The surface that the binder covered was mostly helical, a stretch of aromatic and aliphatic side chains interspersed with charged and polar ones. It belonged to a bacteriocin immunity protein from Bacillaceae, and the binder was a 94-residue minibinder. All structures and changes in binding described here were predicted by computation, and none was measured.

Target sequence: MEQDLFVEWLRGDLQRQGFRGDELEGKVKEQLSFLPKDLKNLAIDAKTRKSSRDALELYIQSLSDDNPQVRAKRALLEGFLGKG

Starting binder sequence: GPIELSPEEEREVERAVKRLILALAVSIAFRLYRDPRVRRAVLRRARRRLENPGFEVEEVFEDLREIAREFGLDLSKLEEGFEFLSRIYDFIMQ

In silico complex, binder last:
Amino acid sequence: MEQDLFVEWLRGDLQRQGFRGDELEGKVKEQLSFLPKDLKNLAIDAKTRKSSRDALELYIQSLSDDNPQVRAKRALLEGFLGKG
Amino acid sequence: GPIELSPEEEREVERAVKRLILALAVSIAFRLYRDPRVRRAVLRRARRRLENPGFEVEEVFEDLREIAREFGLDLSKLEEGFEFLSRIYDFIMQ
Repeated sequence: MEQDLFVEWLRGDLQRQGFRGDELEGKVKEQLSFLPKDLKNLAIDAKTRKSSRDALELYIQSLSDDNPQVRAKRALLEGFLGKG
Repeated sequence: GPIELSPEEEREVERAVKRLILALAVSIAFRLYRDPRVRRAVLRRARRRLENPGFEVEEVFEDLREIAREFGLDLSKLEEGFEFLSRIYDFIMQ
């Protein structure tokens, strides 16, 4: 999704580091490739995985809806939890 | 409105975020290094860190550096991954 709030945050962060034009877009793509599509297969037992998910879901519920940076953070966390 | 977190809940969130960063670091290492011996070493270190809830993300990064050095692997892309993960961690926590 090209309108992903996290991707826009990342692009902005890379622009602040000085990347421009084709180099910027290449760097965005490269850094996004570090993110896995599915975190559920890591060597973490079921109890640890559940407690981590529960804590991250609580964190999401503690986030405000009014701040664009907060909305980007929520979008990232929900992506890791497989909600979007 | 948004809920308030107790101090205990804030600590659990921080631990969960650190575990997320550890998971991402393992994923990066798996994509960079395909050797099963390397992957087994990475998993062994990750499991050991999960047994200690007080680990810091920098300790995970150093574990993976040690493994890469042991196997004579190039560190440049791994270090790029660590810098990215540090920015993710900071972004999530603040």

At the start, the binder's N-terminal loop lay along target L58, Q61 and S62, and its helix 1 ran from target Y59 across to F34. Helix 2 touched target I44, while helix 4 set hydrophobic side chains against target F6, W9, F34 and L76. Each new design was made from the best design so far.

The first design, V13→L in helix 1, was predicted to bind worse. Leucine rested on target Y59 as valine had, but binder P2 left target S62 and binder I3 lost its backbone hydrogen bond to target Q61. The longer side chain may have nudged the neighbouring loop away, and valine was retained.

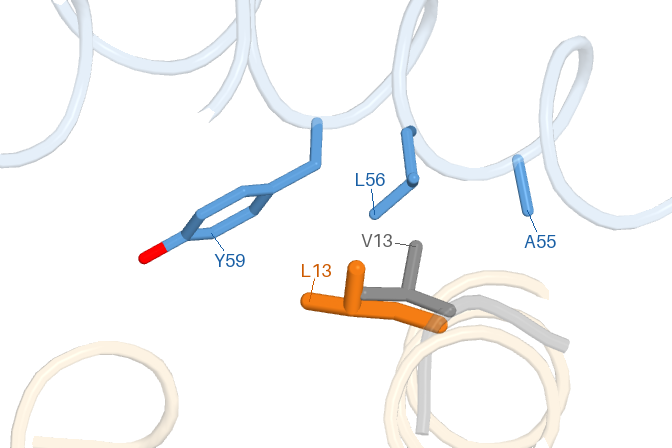
V13→L beside target A55, L56 and Y59, with the old side chain gray, the new one orange and target residues blue. Dashes in these pictures mark polar contacts in a single prediction; the text counts only contacts that most of the models share.

With F91→L in helix 4, predicted affinity increased. Leucine kept the ring's contacts with target F6, W9, A72 and K73, exchanged L76 for Q69, and added a backbone hydrogen bond to K73. A smaller hydrophobic group probably let the end of the helix settle more comfortably. This became the best design so far.

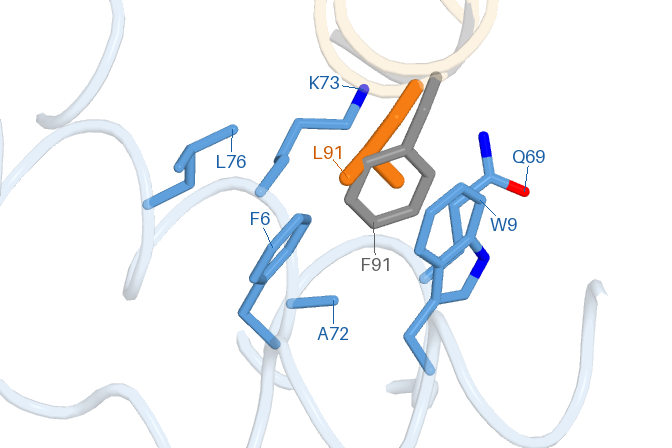
F91→L among target F6, W9, Q69, A72, K73 and L76.

A design combining I3→M in the N-terminal loop, L20→K in helix 1 and E80→Y in helix 4 was expected to be a far weaker binder and was dropped. It could not be placed reliably on the target, so its contacts were unknown. Binder L20 had lain against target F80, where burying a lysine's charge would plausibly be costly, but the other changes may have contributed.

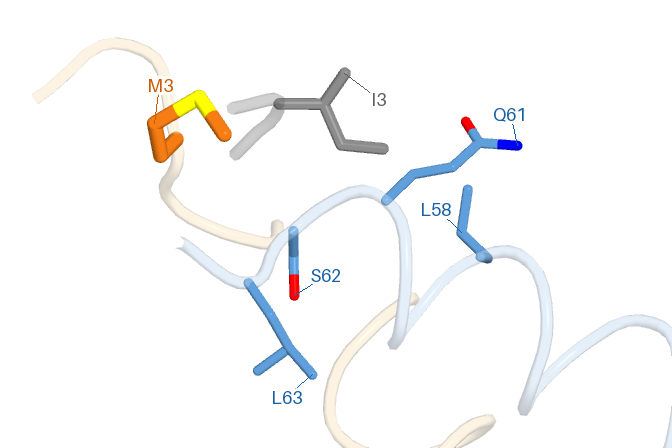
I3→M near target L58, Q61 and S62, with the variant laid onto the earlier design's pose.

Pairing I3→F with S27→Y in helix 1 made the modelled interface deteriorate sharply. Binder F3 stayed against target L58, Q61 and S62. However, where serine had only grazed target P36 and L42, tyrosine met F6 and L35, and the binder shifted, taking its A23 and L24 off target L42. The bulky ring may have lacked room in the original arrangement. Neither change was kept.

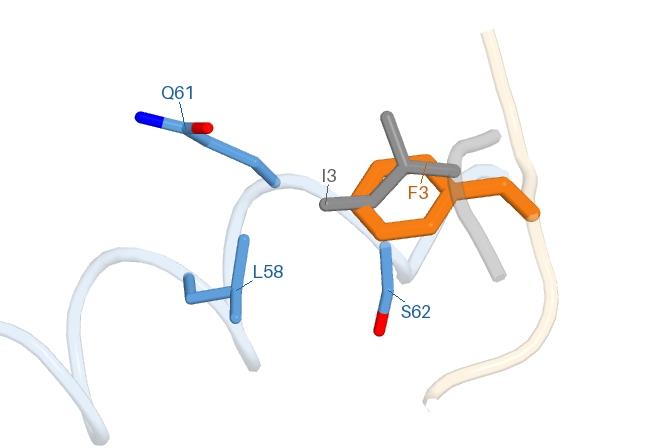
I3→F beside target L58, Q61 and S62, with the old binder laid onto the new pose.

The design with L50→I in helix 2 and F84→R in helix 4 underperformed in silico and was set aside. Binder residue 50 still touched target I44. Arginine made a salt bridge to target D13 and a hydrogen bond to Q31, but gave up phenylalanine's contacts with target F6, F34 and L35. The polar gains probably did not repay the lost hydrophobic burial.

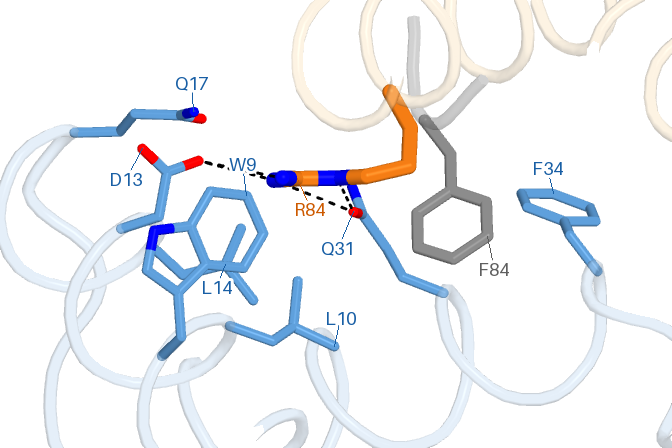
F84→R with target L10, D13, Q31 and F34 among its neighbours.

D90→R in helix 4 left predicted affinity about the same. Aspartate had lacked a steady partner, whereas arginine formed a salt bridge with target D13, and binder E83 gained one with target K27. Binder F84 meanwhile lost target L10. Exposed ion pairs often yield little because water competes for them, which may explain the result. The change was not adopted here.

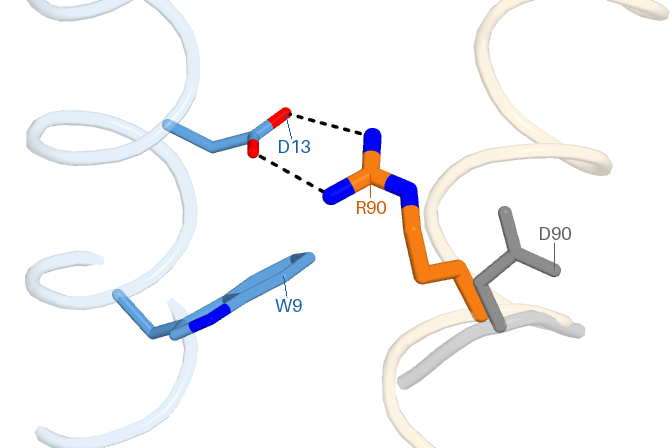
D90→R beside target W9 and D13.

Together, A16→I in helix 1, L91→I and the C-terminal Q94→G were predicted to bind far worse, and all were discarded. No dependable arrangement of the complex emerged. Previously, binder A16 had nestled against target S52 and L56, L91 had sat beside target F6 and W9, and Q94 had made a backbone hydrogen bond to target K73. Crowding, altered branching or added flexibility could each have done harm.

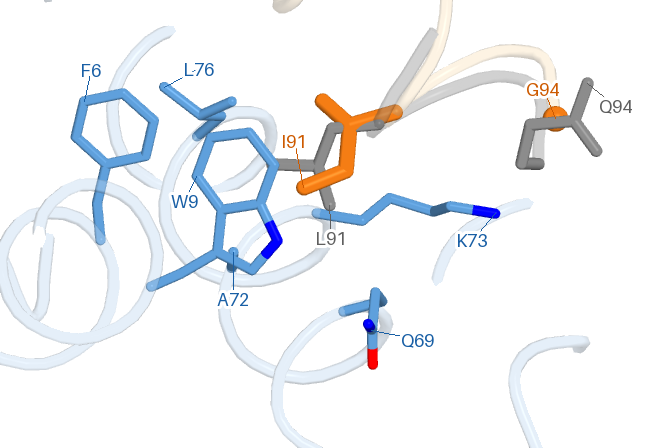
L91→I and Q94→G near target F6, W9, Q69 and K73.

The next design, L5→I in the N-terminal loop with L22→F in helix 1, was expected to bind about as well as the best design so far, which stayed in place. Isoleucine preserved the contacts with target L58 and S62, while phenylalanine lost leucine's hold on target I44. This suggested that the loop tolerated a similar aliphatic residue and that the lost contact mattered little.

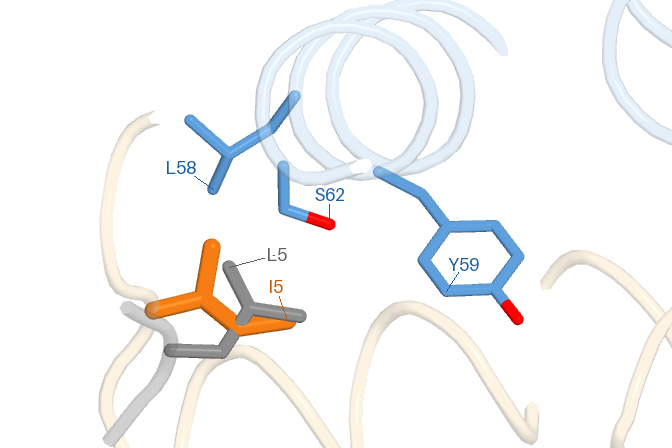
L5→I beside target L58, Y59 and S62.

Predicted affinity decreased steeply with E12→S in helix 1 and L91→V, so neither was retained. Binder residue 12 merely brushed target A55 in either form. Valine still reached target W9 and K73, but no longer F6, Q69 or A72. The shortened side chain at 91 was the likelier cause, although this pair could not establish that.

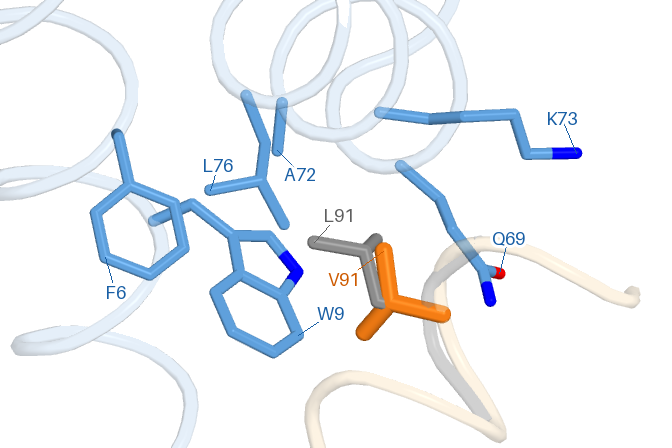
L91→V among target F6, W9, Q69, A72, K73 and L76.

A design carrying I3→V, L50→I and E80→R outperformed the best design so far in silico and replaced it. Binder E80 had sat near the like charge of target E30. Arginine turned that repulsion into a salt bridge, taking over from binder K77, and kept contact with target F34. Binder V3 released target L58 and S62 but held the backbone hydrogen bond to Q61, and binder I50 touched target D45 as well as I44. The charge reversal offered the clearest explanation, though it was never tested alone.

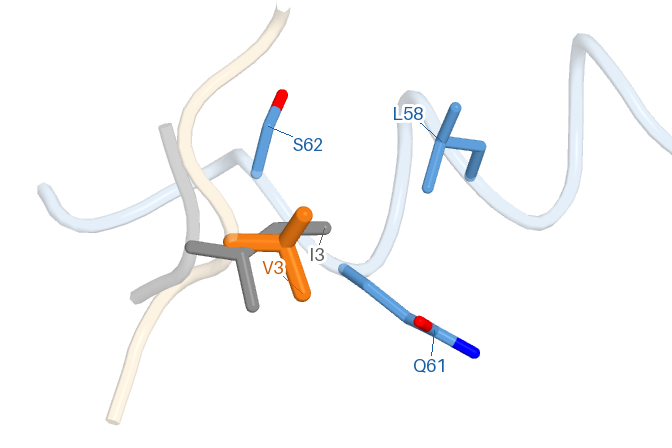
I3→V beside target L58, Q61 and S62.

With L24→Y in helix 1 and both K77→F and R87→E in helix 4, the design was expected to be a much weaker binder and was abandoned. Its position on the target was uncertain. Binder L24 had fitted among target P36, L42 and F80, where tyrosine might be too large or polar, and binder K77 had only skimmed target F34. Glutamate at 87 replaced the salt-bridge partner of target D13 with a potentially repulsive charge.

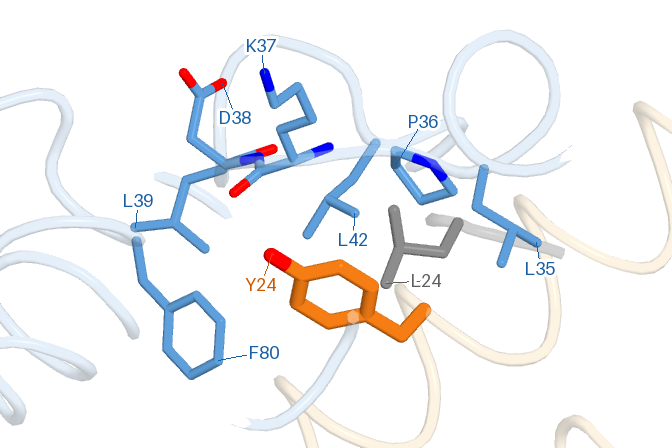
L24→Y near target L35, P36, L42 and F80.

A16→L alone caused a large decrease in predicted affinity. Leucine touched target S52 and L56 just as alanine had, but binder V3 lost its backbone hydrogen bond to target Q61, and binder L5 and E9 lost target S62 and L58, respectively. The extra bulk seemed to act as a wedge, loosening the start of helix 1 and the loop before it. Alanine stayed.

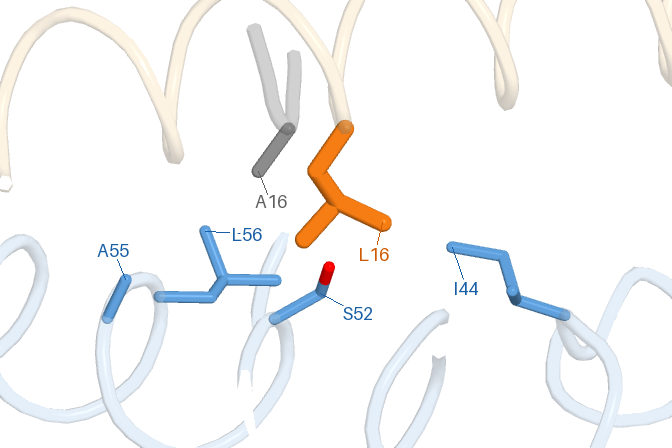
A16→L beside target I44, S52, A55 and L56.

The combination of A16→Y and R31→T, both in helix 1, underperformed badly in silico and was rejected. It gave no trustworthy bound structure. A site that had poorly accommodated leucine was unlikely to suit tyrosine, and threonine was probably too short to reproduce arginine's hydrogen bonds to the backbone of target S33 and F34.

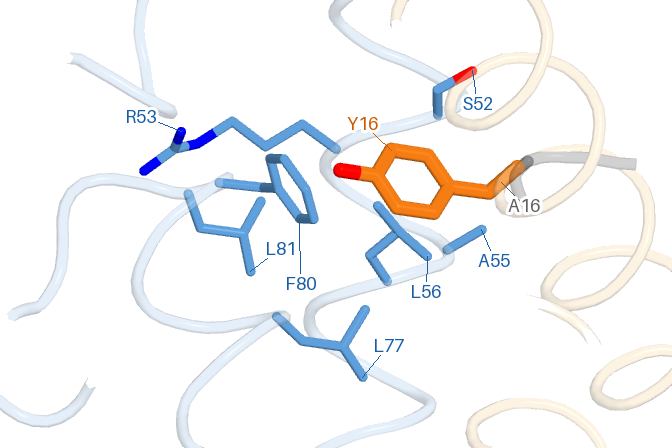
A16→Y near target S52, L56, L77 and F80, with the variant laid onto the earlier design's pose.

When L5→W, A16→Q and R31→W were made together, the modelled interface deteriorated greatly. Binder W5 had no lasting contact where leucine had met target L58 and S62, and binder Q16 kept target S52 but lost L56. Binder W31 leaned on target F34 without arginine's hydrogen bonds. The binder shifted, and its V3 left target Q61. Added bulk was a plausible cause, and none of the changes was carried forward.

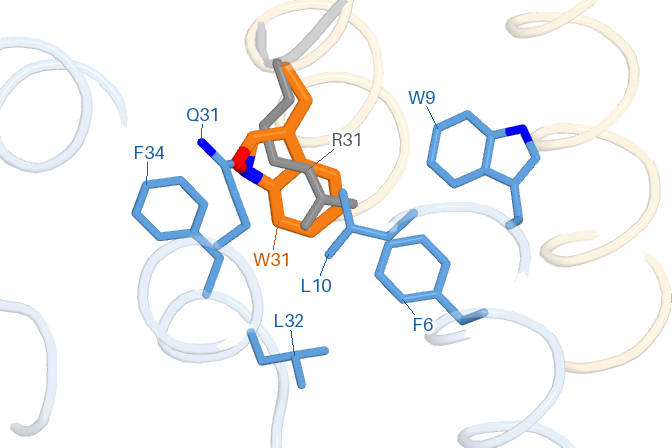
R31→W near target F6, W9, Q31 and F34, with the old binder laid onto the new pose.

V42→I in helix 2 together with D90→R was predicted to bind better, giving a new best design so far. Binder residue 42 had no steady target contact before or after, and R90 made only glancing contact with target D13. Nearby, binder E83 gained a salt bridge to target K27, and binder R87 gained contact with target W9 and a hydrogen bond to Q17, although binder I50 and F84 lost target I44 and L10, respectively. D90→R alone had brought similar contacts to an earlier design without benefit, so the contacts did not fully explain the gain.

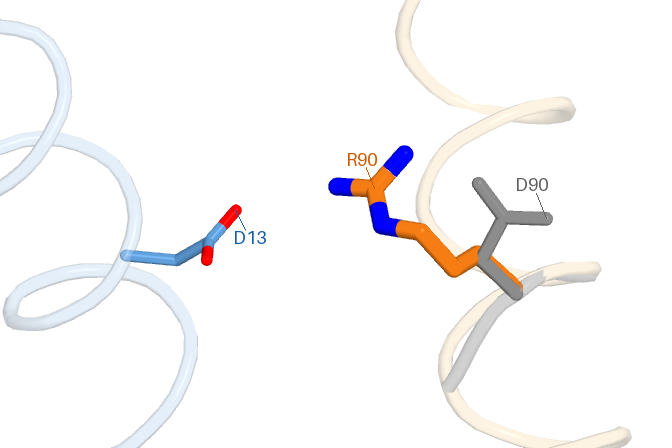
D90→R beside target D13.

R87→D with R90→M lowered predicted affinity drastically, and both arginines were retained. Binder R87 had lain against target W9, paired with D13 and hydrogen-bonded to Q17 and Q31. Neither replacement found a stable partner, and the binder moved, pulling its L24 off target P36 and L42. Losing positive charge while placing an acid near target D13 probably unseated helix 4.

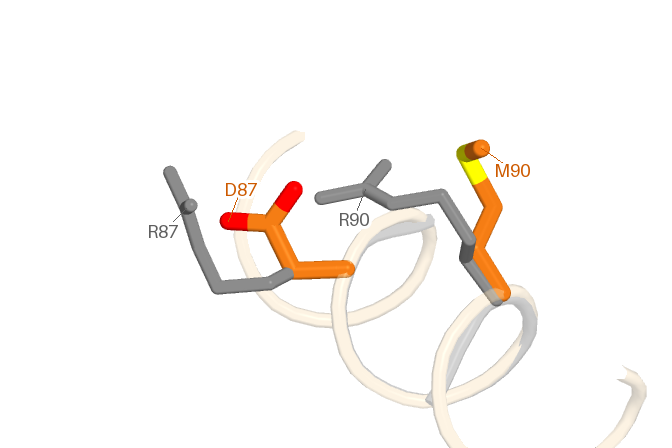
R87→D and R90→M, with the old binder laid onto the new pose and no target residue close enough to be drawn.

On its own, L91→V was predicted to bind far worse and was not kept. Valine held target W9 and K73 and picked up L76, but again lost F6, Q69 and A72. The change therefore did harm without E12→S, most likely because a short, β-branched side chain could not fill the space that leucine occupied.

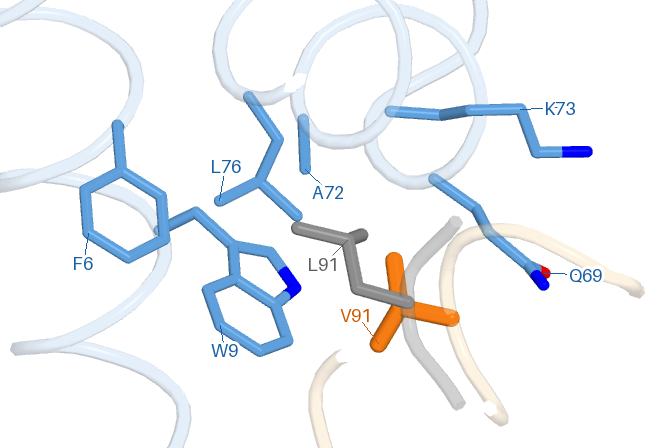
L91→V beside target F6, W9, Q69, A72, K73 and L76.

The best design overall carried I3→V, V42→I, L50→I, E80→R, D90→R and F91→L. It was predicted to bind far better than the starting design, and its interface was modelled with confidence.

Final binder sequence: GPVELSPEEEREVERAVKRLILALAVSIAFRLYRDPRVRRAILRRARRRIENPGFEVEEVFEDLREIAREFGLDLSKLERGFEFLSRIYRLIMQ

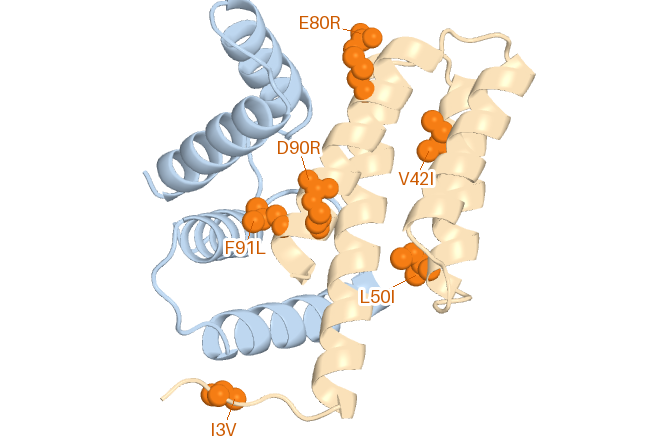
The whole final complex, with the target pale blue, the binder pale orange and the side chains that differ from the start as orange spheres.

Against this target, the predictions favored closely fitted hydrophobic residues flanked by complementary charges. On binder helix 4, position 91 did best with leucine, ahead of the larger phenylalanine and well ahead of the shorter valine. Binder F84, I88 and I92 supplied further nonpolar contact, although the isoleucines were never varied. The favored charges were arginines at binder 80 and 87, facing target E30 and D13, on evidence from combined changes. Arginine at 90 accompanied a gain only in the design that also introduced I42.

On binder helix 1, the predictions favored alanine at 16 and valine over leucine at 13, both compatible with a backbone hydrogen bond from the N-terminal loop to target Q61. Less directly, they supported leucines at binder 20 and 24, a small residue at 27, and arginine at 31 reaching the target backbone. The changes to avoid were extra bulk where helix 1 lay close to the target, charges at the hydrophobic binder positions 20 and 84, and an acidic side chain at binder 87 opposite target D13.